# A helical minibinder against a P-II nitrogen regulatory protein

## The sequences and the site

The target, from the P-II family of nitrogen regulatory proteins in Actinomycetes, had the sequence: MSHRVVFVVIPDDQEERAISLVEDAGATGVTALSARGVGAHPHKTFFGVRFTGAQSVLMMVVPEEKVQPITDSLHEVLFKRGESHGICFSVPVDQVSMPVSDHGP

The starting minibinder, 93 residues long, had the sequence: SQVQQKQNQAIILKILLEYFRRMWKESGGFKREDFLNFGDFLIKLTESEIEKVIELIENNDFSEEERKILIEVLALMKDVLEELKEARAEVEN

A model of the two together, with the target as the first chain:
Amino acid sequence: MSHRVVFVVIPDDQEERAISLVEDAGATGVTALSARGVGAHPHKTFFGVRFTGAQSVLMMVVPEEKVQPITDSLHEVLFKRGESHGICFSVPVDQVSMPVSDHGP
Amino acid sequence: SQVQQKQNQAIILKILLEYFRRMWKESGGFKREDFLNFGDFLIKLTESEIEKVIELIENNDFSEEERKILIEVLALMKDVLEELKEARAEVEN
Repeated sequence: MSHRVVFVVIPDDQEERAISLVEDAGATGVTALSARGVGAHPHKTFFGVRFTGAQSVLMMVVPEEKVQPITDSLHEVLFKRGESHGICFSVPVDQVSMPVSDHGP
Repeated sequence: SQVQQKQNQAIILKILLEYFRRMWKESGGFKREDFLNFGDFLIKLTESEIEKVIELIENNDFSEEERKILIEVLALMKDVLEELKEARAEVEN
């Protein structure tokens, strides 16, 4: 059974909503990094996405078959009125060195 | 635990560094400016996590073993930060 690491970069004010959405879609062990006072550049973009405020990064390890449902669950957070407000990407677990953690709150 | 959380966060930063390097070397379609901006974001994120670990150590009475682990976490994050700065410089040049 293949696993992937899913990363989500989103506005900080959407962090709690995004965590709830991915957990409802089957993610466990979601870890968040909040970039308070970091990277709030309203004129900067990367990968076609304009970030207009403080950002959060979510990371989760999921079975490959759950990546699409998790990504789909984030649609309204990632896209608003035809514009991208975040990114979601994944990498295979075998390409990263990481502990597998299933710690919940 | 707070200590476990910081260990996990350090590992996340290392994974993001390796992803940043891999995307740059293998990228055929993304603008250099996108990589510079993403690198800047990762640098500032890493700096923020370093400050959080320093504050955690300074504001809490951890055991000797816990303090050793947090110091190792801090060293890892600082190594990641230096490598991010190097990787970003390679993109710029």

All structures and binding outcomes described here were predicted computationally rather than measured.

The site combined a largely hydrophobic sheet face, including target F7, L33, V57, M59 and F89, with a loop carrying target F46 and F47. Binder helix 1 lay across the sheet, while helix 2 ran from that loop to the strand at target S34. Each mutant was compared with its parent, the best design up to that point.

## The sheet and its margins

For the binder replacement K52->Q, predicted binding was essentially unaffected, and the parent was kept. The helix 2 lysine had donated a hydrogen bond to the backbone of target S34, and glutamine did likewise, suggesting that this contact did not require a positive charge.

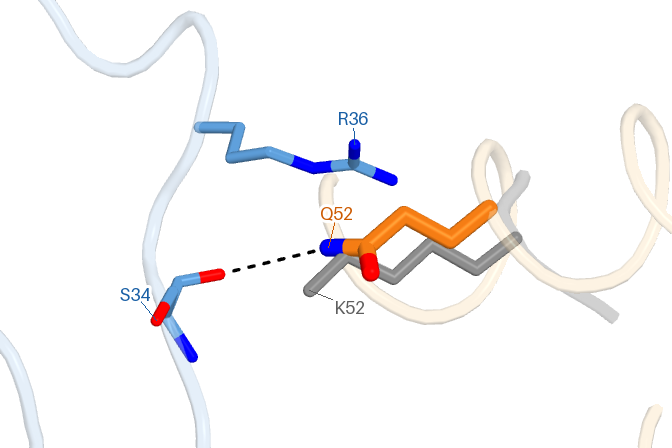
Binder K52->Q beside target S34 and R36, with the old side chain in gray, the new one in orange and target residues in blue. In every panel, a dashed line is a polar contact in that particular model; the text counts only contacts that most of the models share.

The mutant carrying L16->Q and M23->R was predicted to be a weaker binder than the parent. These helix 1 residues had rested against target F7 and F47, respectively, and the mutant could not be placed reliably. Polar groups probably suited those aromatic surfaces poorly, although neither replacement was tested alone.

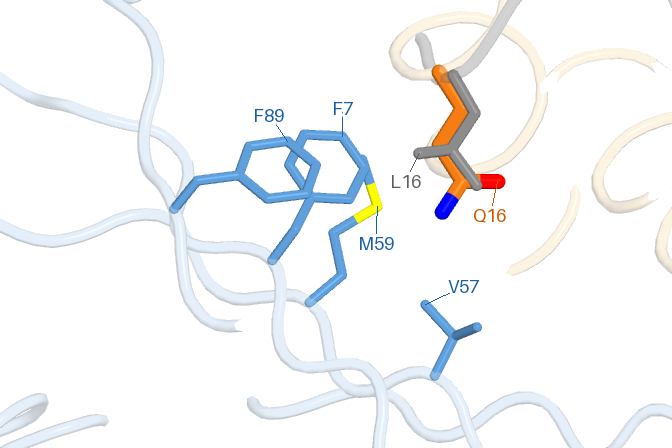
Binder L16->Q among target F7, V57, M59 and F89.

Set against the parent, the pair E18->Q and Y19->A performed better in the prediction and was carried forward. Binder E18 had made no steady contact, whereas glutamine met target V96 and hydrogen-bonded to the backbone of target S97. Alanine kept the tyrosine's contact with target V91 but left target F89, which binder M23 and F38 now reached. Either the new hydrogen bond or the room released by the ring may have helped.

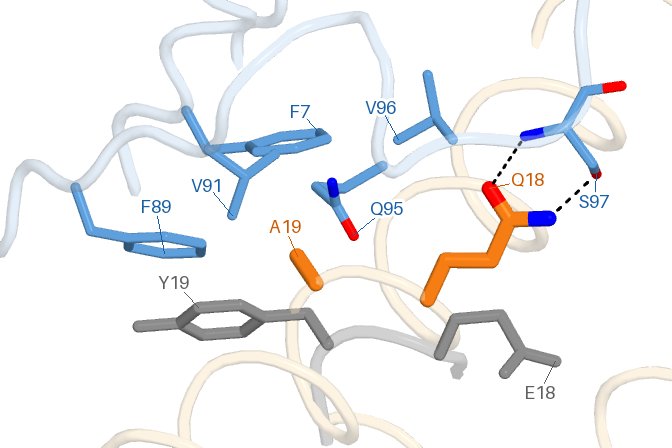
Binder Y19->A and E18->Q with target F7, F89, V91, V96 and S97.

## Helix 2 and the target loop

The N37->F mutant was modelled as engaging the target less strongly than its parent did. Asparagine had lain against target K44 and F46 and hydrogen-bonded to the backbone of target T45. Phenylalanine reached target H41, F46 and F51 but could not supply that bond, and the salt bridge from binder D40 to target K44 also disappeared. Aromatic contact apparently did not compensate for the lost polar interactions.

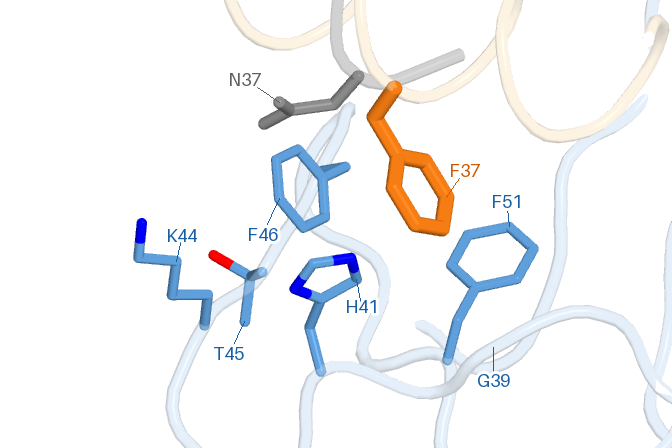
Binder N37->F near target H41, K44, T45, F46 and F51.

With K14->H and F41->V, the computed affinity fell. Histidine gave the previously uninvolved binder position 14 a hydrogen bond to the backbone of target S97 and contact with target M98 and P99. Valine, however, reached only target F46 and Q55, whereas phenylalanine had also touched V9, V38 and V57. The shorter reach plausibly outweighed the additions on helix 1.

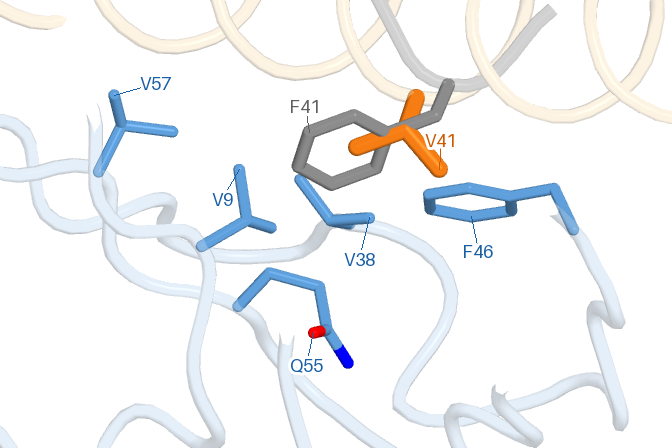
Binder F41->V with target V9, V38, F46, Q55 and V57.

In the case of binder K44->M and K52->L, predicted binding suffered severely. The first lysine had touched target V38 and hydrogen-bonded to target H41, and the second had bonded to the backbone of target S34. Neither new side chain could donate such a bond, a possible explanation, but the mutant gave no dependable complex to inspect.

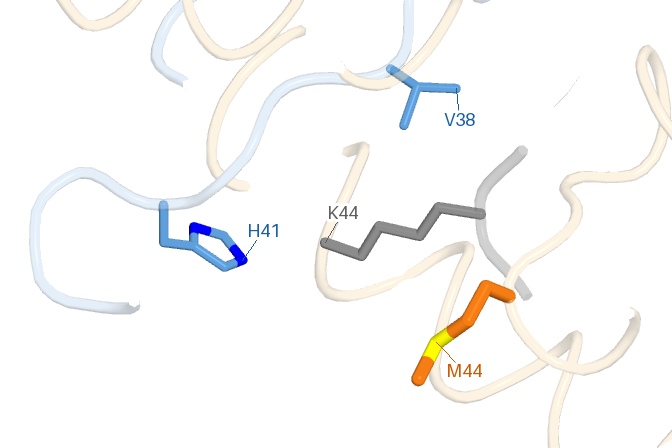
Binder K44->M, laid onto the parent's pose, beside target V38 and H41.

The Q18->I and D34->V mutant was expected to be a far weaker binder than the parent, and its position on the target was uncertain. Binder Q18 had hydrogen-bonded to the backbone of target S97, and binder D34 to that of target F47. Isoleucine and valine lack polar groups, and their branching near the backbone can fit helices less well, so either property may have contributed.

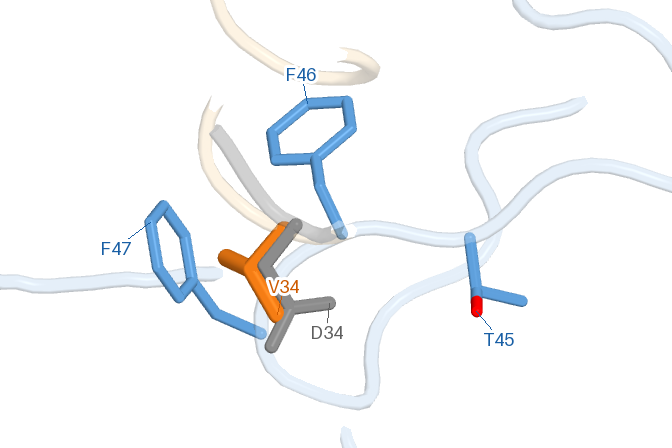
Binder D34->V, superposed on the parent's pose, with target T45, F46 and F47.

Taken together, F41->M and S48->N fell far short of the parent in the prediction. Binder F41 had linked the target's sheet to its loop residue F46, while binder S48 had hydrogen-bonded to the backbone of target R36. Trading a rigid ring for a flexible chain may have loosened that junction, but without a trustworthy mutant structure the cause remained open.

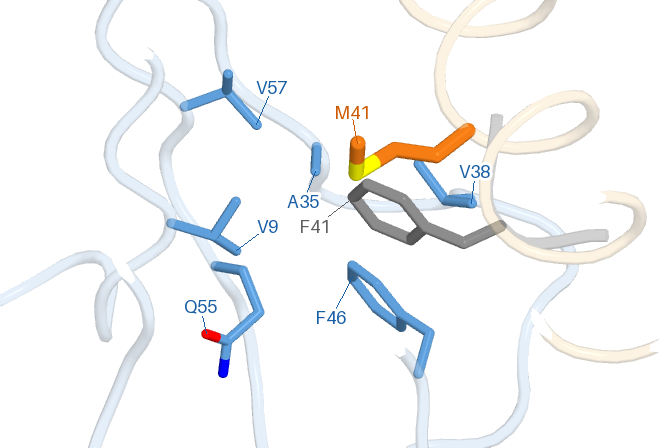
Binder F41->M among target V9, A35, V38, F46, Q55 and V57.

## The sheet face and the flank of the loop

The mutant with binder I15->Y and K44->D was predicted to engage the target more strongly than the parent did, and it became the new parent. Tyrosine covered the same target residues as isoleucine, namely F7, M59, V96 and M98. Aspartate preserved the contact with target V38 and the hydrogen bond to target H41, which binder D40 now also touched. The larger ring may have filled its hydrophobic patch better, though such similar contacts did not clearly explain the gain.

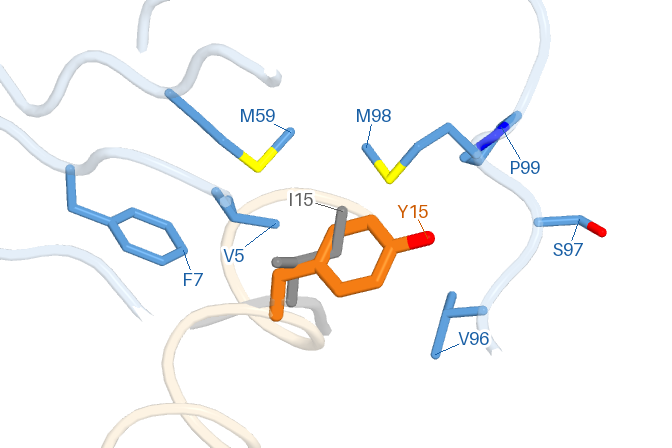
Binder I15->Y with target V5, F7, M59, V96, S97 and M98.

With F41->L and E49->V, the modelled affinity dropped. Leucine retained target F46 but lost V9, Q55 and V57, while valine touched target L33 as glutamate had. Binder S48 and K52 also lost their hydrogen bonds to the target backbone. Although the effects could not be separated, hydrophobicity alone again seemed insufficient at binder position 41.

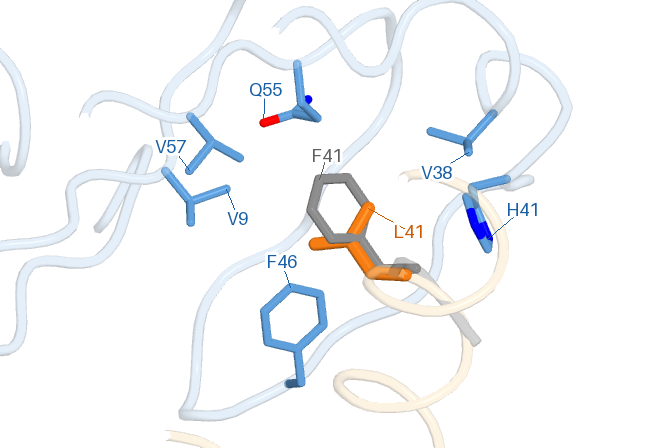
Binder F41->L near target V9, F46, Q55 and V57.

As for D44->L, predicted binding was about the same, and aspartate was retained. Leucine only grazed target V38 and gave up the hydrogen bond to target H41, and the bond from binder S48 to target R36 was lost as well. These interactions therefore appeared dispensable in this parent.

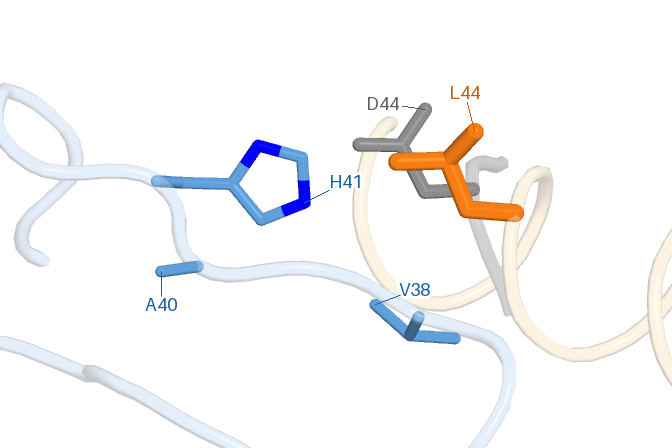
Binder D44->L beside target V38, A40 and H41.

The mutant combining L16->D and S48->E was computed to be a much weaker binder than the parent. Glutamate kept serine's hydrogen bond to the backbone of target R36 and added one to target G37. Aspartate remained beside target F7 but lost leucine's contact with target V57. Burying a carboxylate on this hydrophobic face is costly, and probably outweighed any benefit on helix 2.

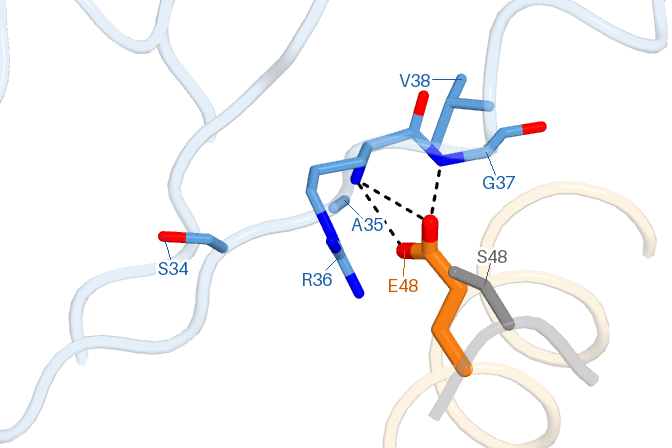
Binder S48->E alongside target S34, A35, R36, G37 and V38.

Compared with the parent, L16->M with N37->F performed far worse in the prediction. Methionine preserved leucine's contacts with target F7 and V57. Phenylalanine again removed the hydrogen bond to target T45, and binder F41 lost contact with target F46 and Q55. The contacts pointed toward the loop, although a cost from methionine could not be excluded.

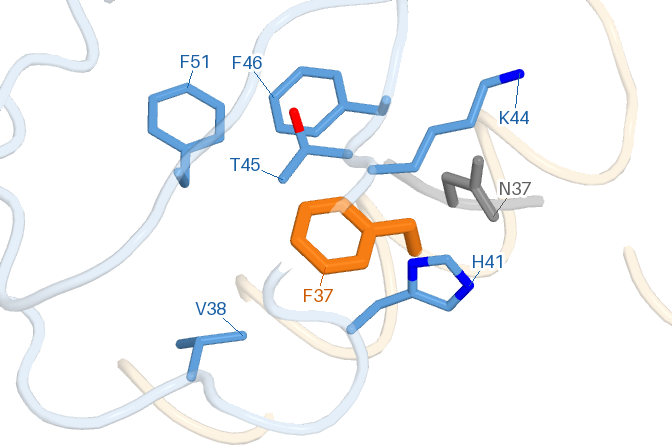
Binder N37->F with target H41, K44, T45, F46 and F51.

The A19->N and S48->T mutant was expected to engage the target less strongly than the parent did. Asparagine scarcely reached target V91, against which alanine had sat, and threonine touched target S34 and R36 without serine's hydrogen bond. The binder shifted, drawing its Y15 away from target M59 and its L16 from target V57. One or both positions may have had little room for a larger side chain.

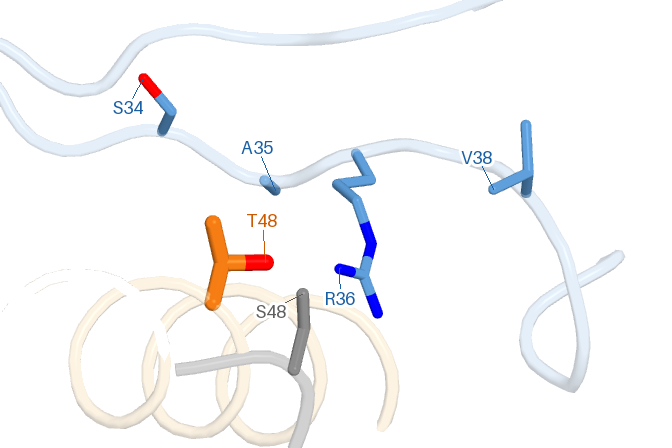
Binder S48->T near target S34, A35, R36 and V38.

## The strands under helix 1 and the loop phenylalanines

With I12->A, the predicted affinity rose sharply, and this mutant became the parent. Isoleucine had contacted target T31, L33 and M59, whereas alanine touched only M59. Elsewhere, binder Q9 regained a hydrogen bond to the backbone of target A32, and binder L45 reached target S34 and V57, although contacts with target H41 and P99 were lost. The bulky isoleucine had probably kept the helices from settling against the sheet.

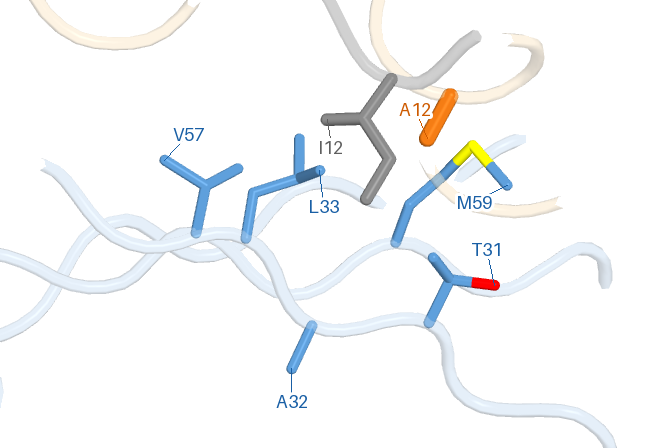
Binder I12->A with target T31, A32, L33, V57 and M59.

For Y15->H together with F35->W, computed binding was little changed, and the parent stood. Histidine kept target F7 and M59 but lost tyrosine's contact with target V96 and its hydrogen bond to target S97. Tryptophan lay against target F47 as phenylalanine had. Both positions seemed to tolerate another ring, unless opposing effects cancelled.

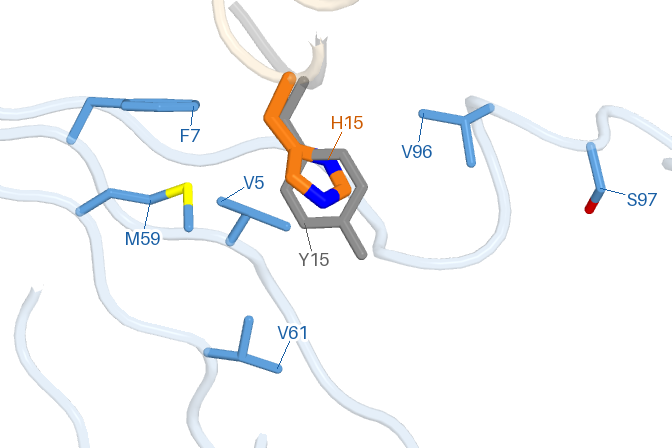
Binder Y15->H among target F7, M59, V96 and S97.

The L13->D and D34->F mutant was predicted to be a far weaker binder than the parent. The new aspartate barely reached target L33, which leucine had covered. Phenylalanine stayed against target F46 and F47 but lacked the hydrogen bond to the F47 backbone, and the binder moved on the target. A charge on a hydrophobic patch and a lost polar anchor were both plausible causes.

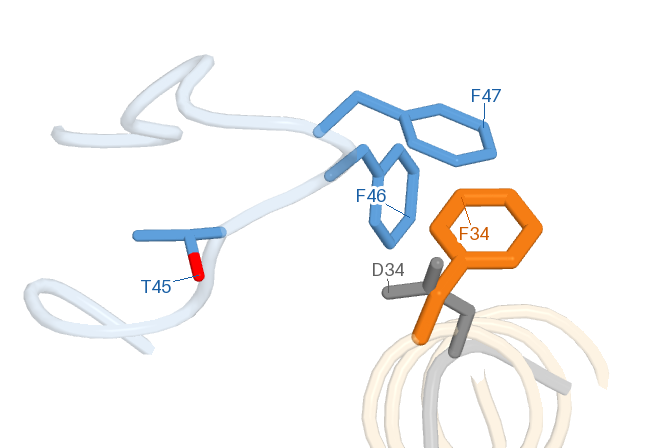
Binder D34->F beside target T45, F46 and F47.

## The complete interface

The best design overall carried I12->A, I15->Y, E18->Q, Y19->A and K44->D. It ranked far above the start in predicted binding, had a confidently modelled interface, and had the sequence: SQVQQKQNQAIALKYLLQAFRRMWKESGGFKREDFLNFGDFLIDLTESEIEKVIELIENNDFSEEERKILIEVLALMKDVLEELKEARAEVEN

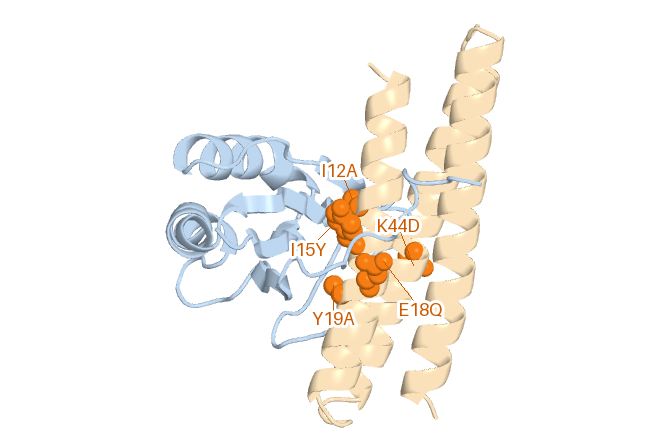
The final complex, with the target in pale blue, the binder in pale orange and side chains that differ from the start as orange spheres.

On binder helix 1, the predictions favored small residues interspersed with larger hydrophobic ones. Alanine at position 12, facing target M59, was the only gain isolated by a single replacement. Binder A19 with Q18, and Y15 with D44, were favored as pairs, although position 44 also accepted leucine. Binder L13 and L16 covered target L33 and F7, respectively, and every mutant that made either polar or charged fared worse, always alongside another replacement.

On helix 2, the predictions favored phenylalanine at binder position 41, spanning sheet and loop, with polar side chains at 34, 37, 48 and 52 to hydrogen-bond to the target backbone. No mutant that enlarged binder S48 matched its parent, whereas position 52 accepted lysine or glutamine. Overall, the predictions argued against bulk at position 12, charge on the hydrophobic sheet, loss of the F41 ring, and nonpolar side chains in place of binder D34, N37 or K52.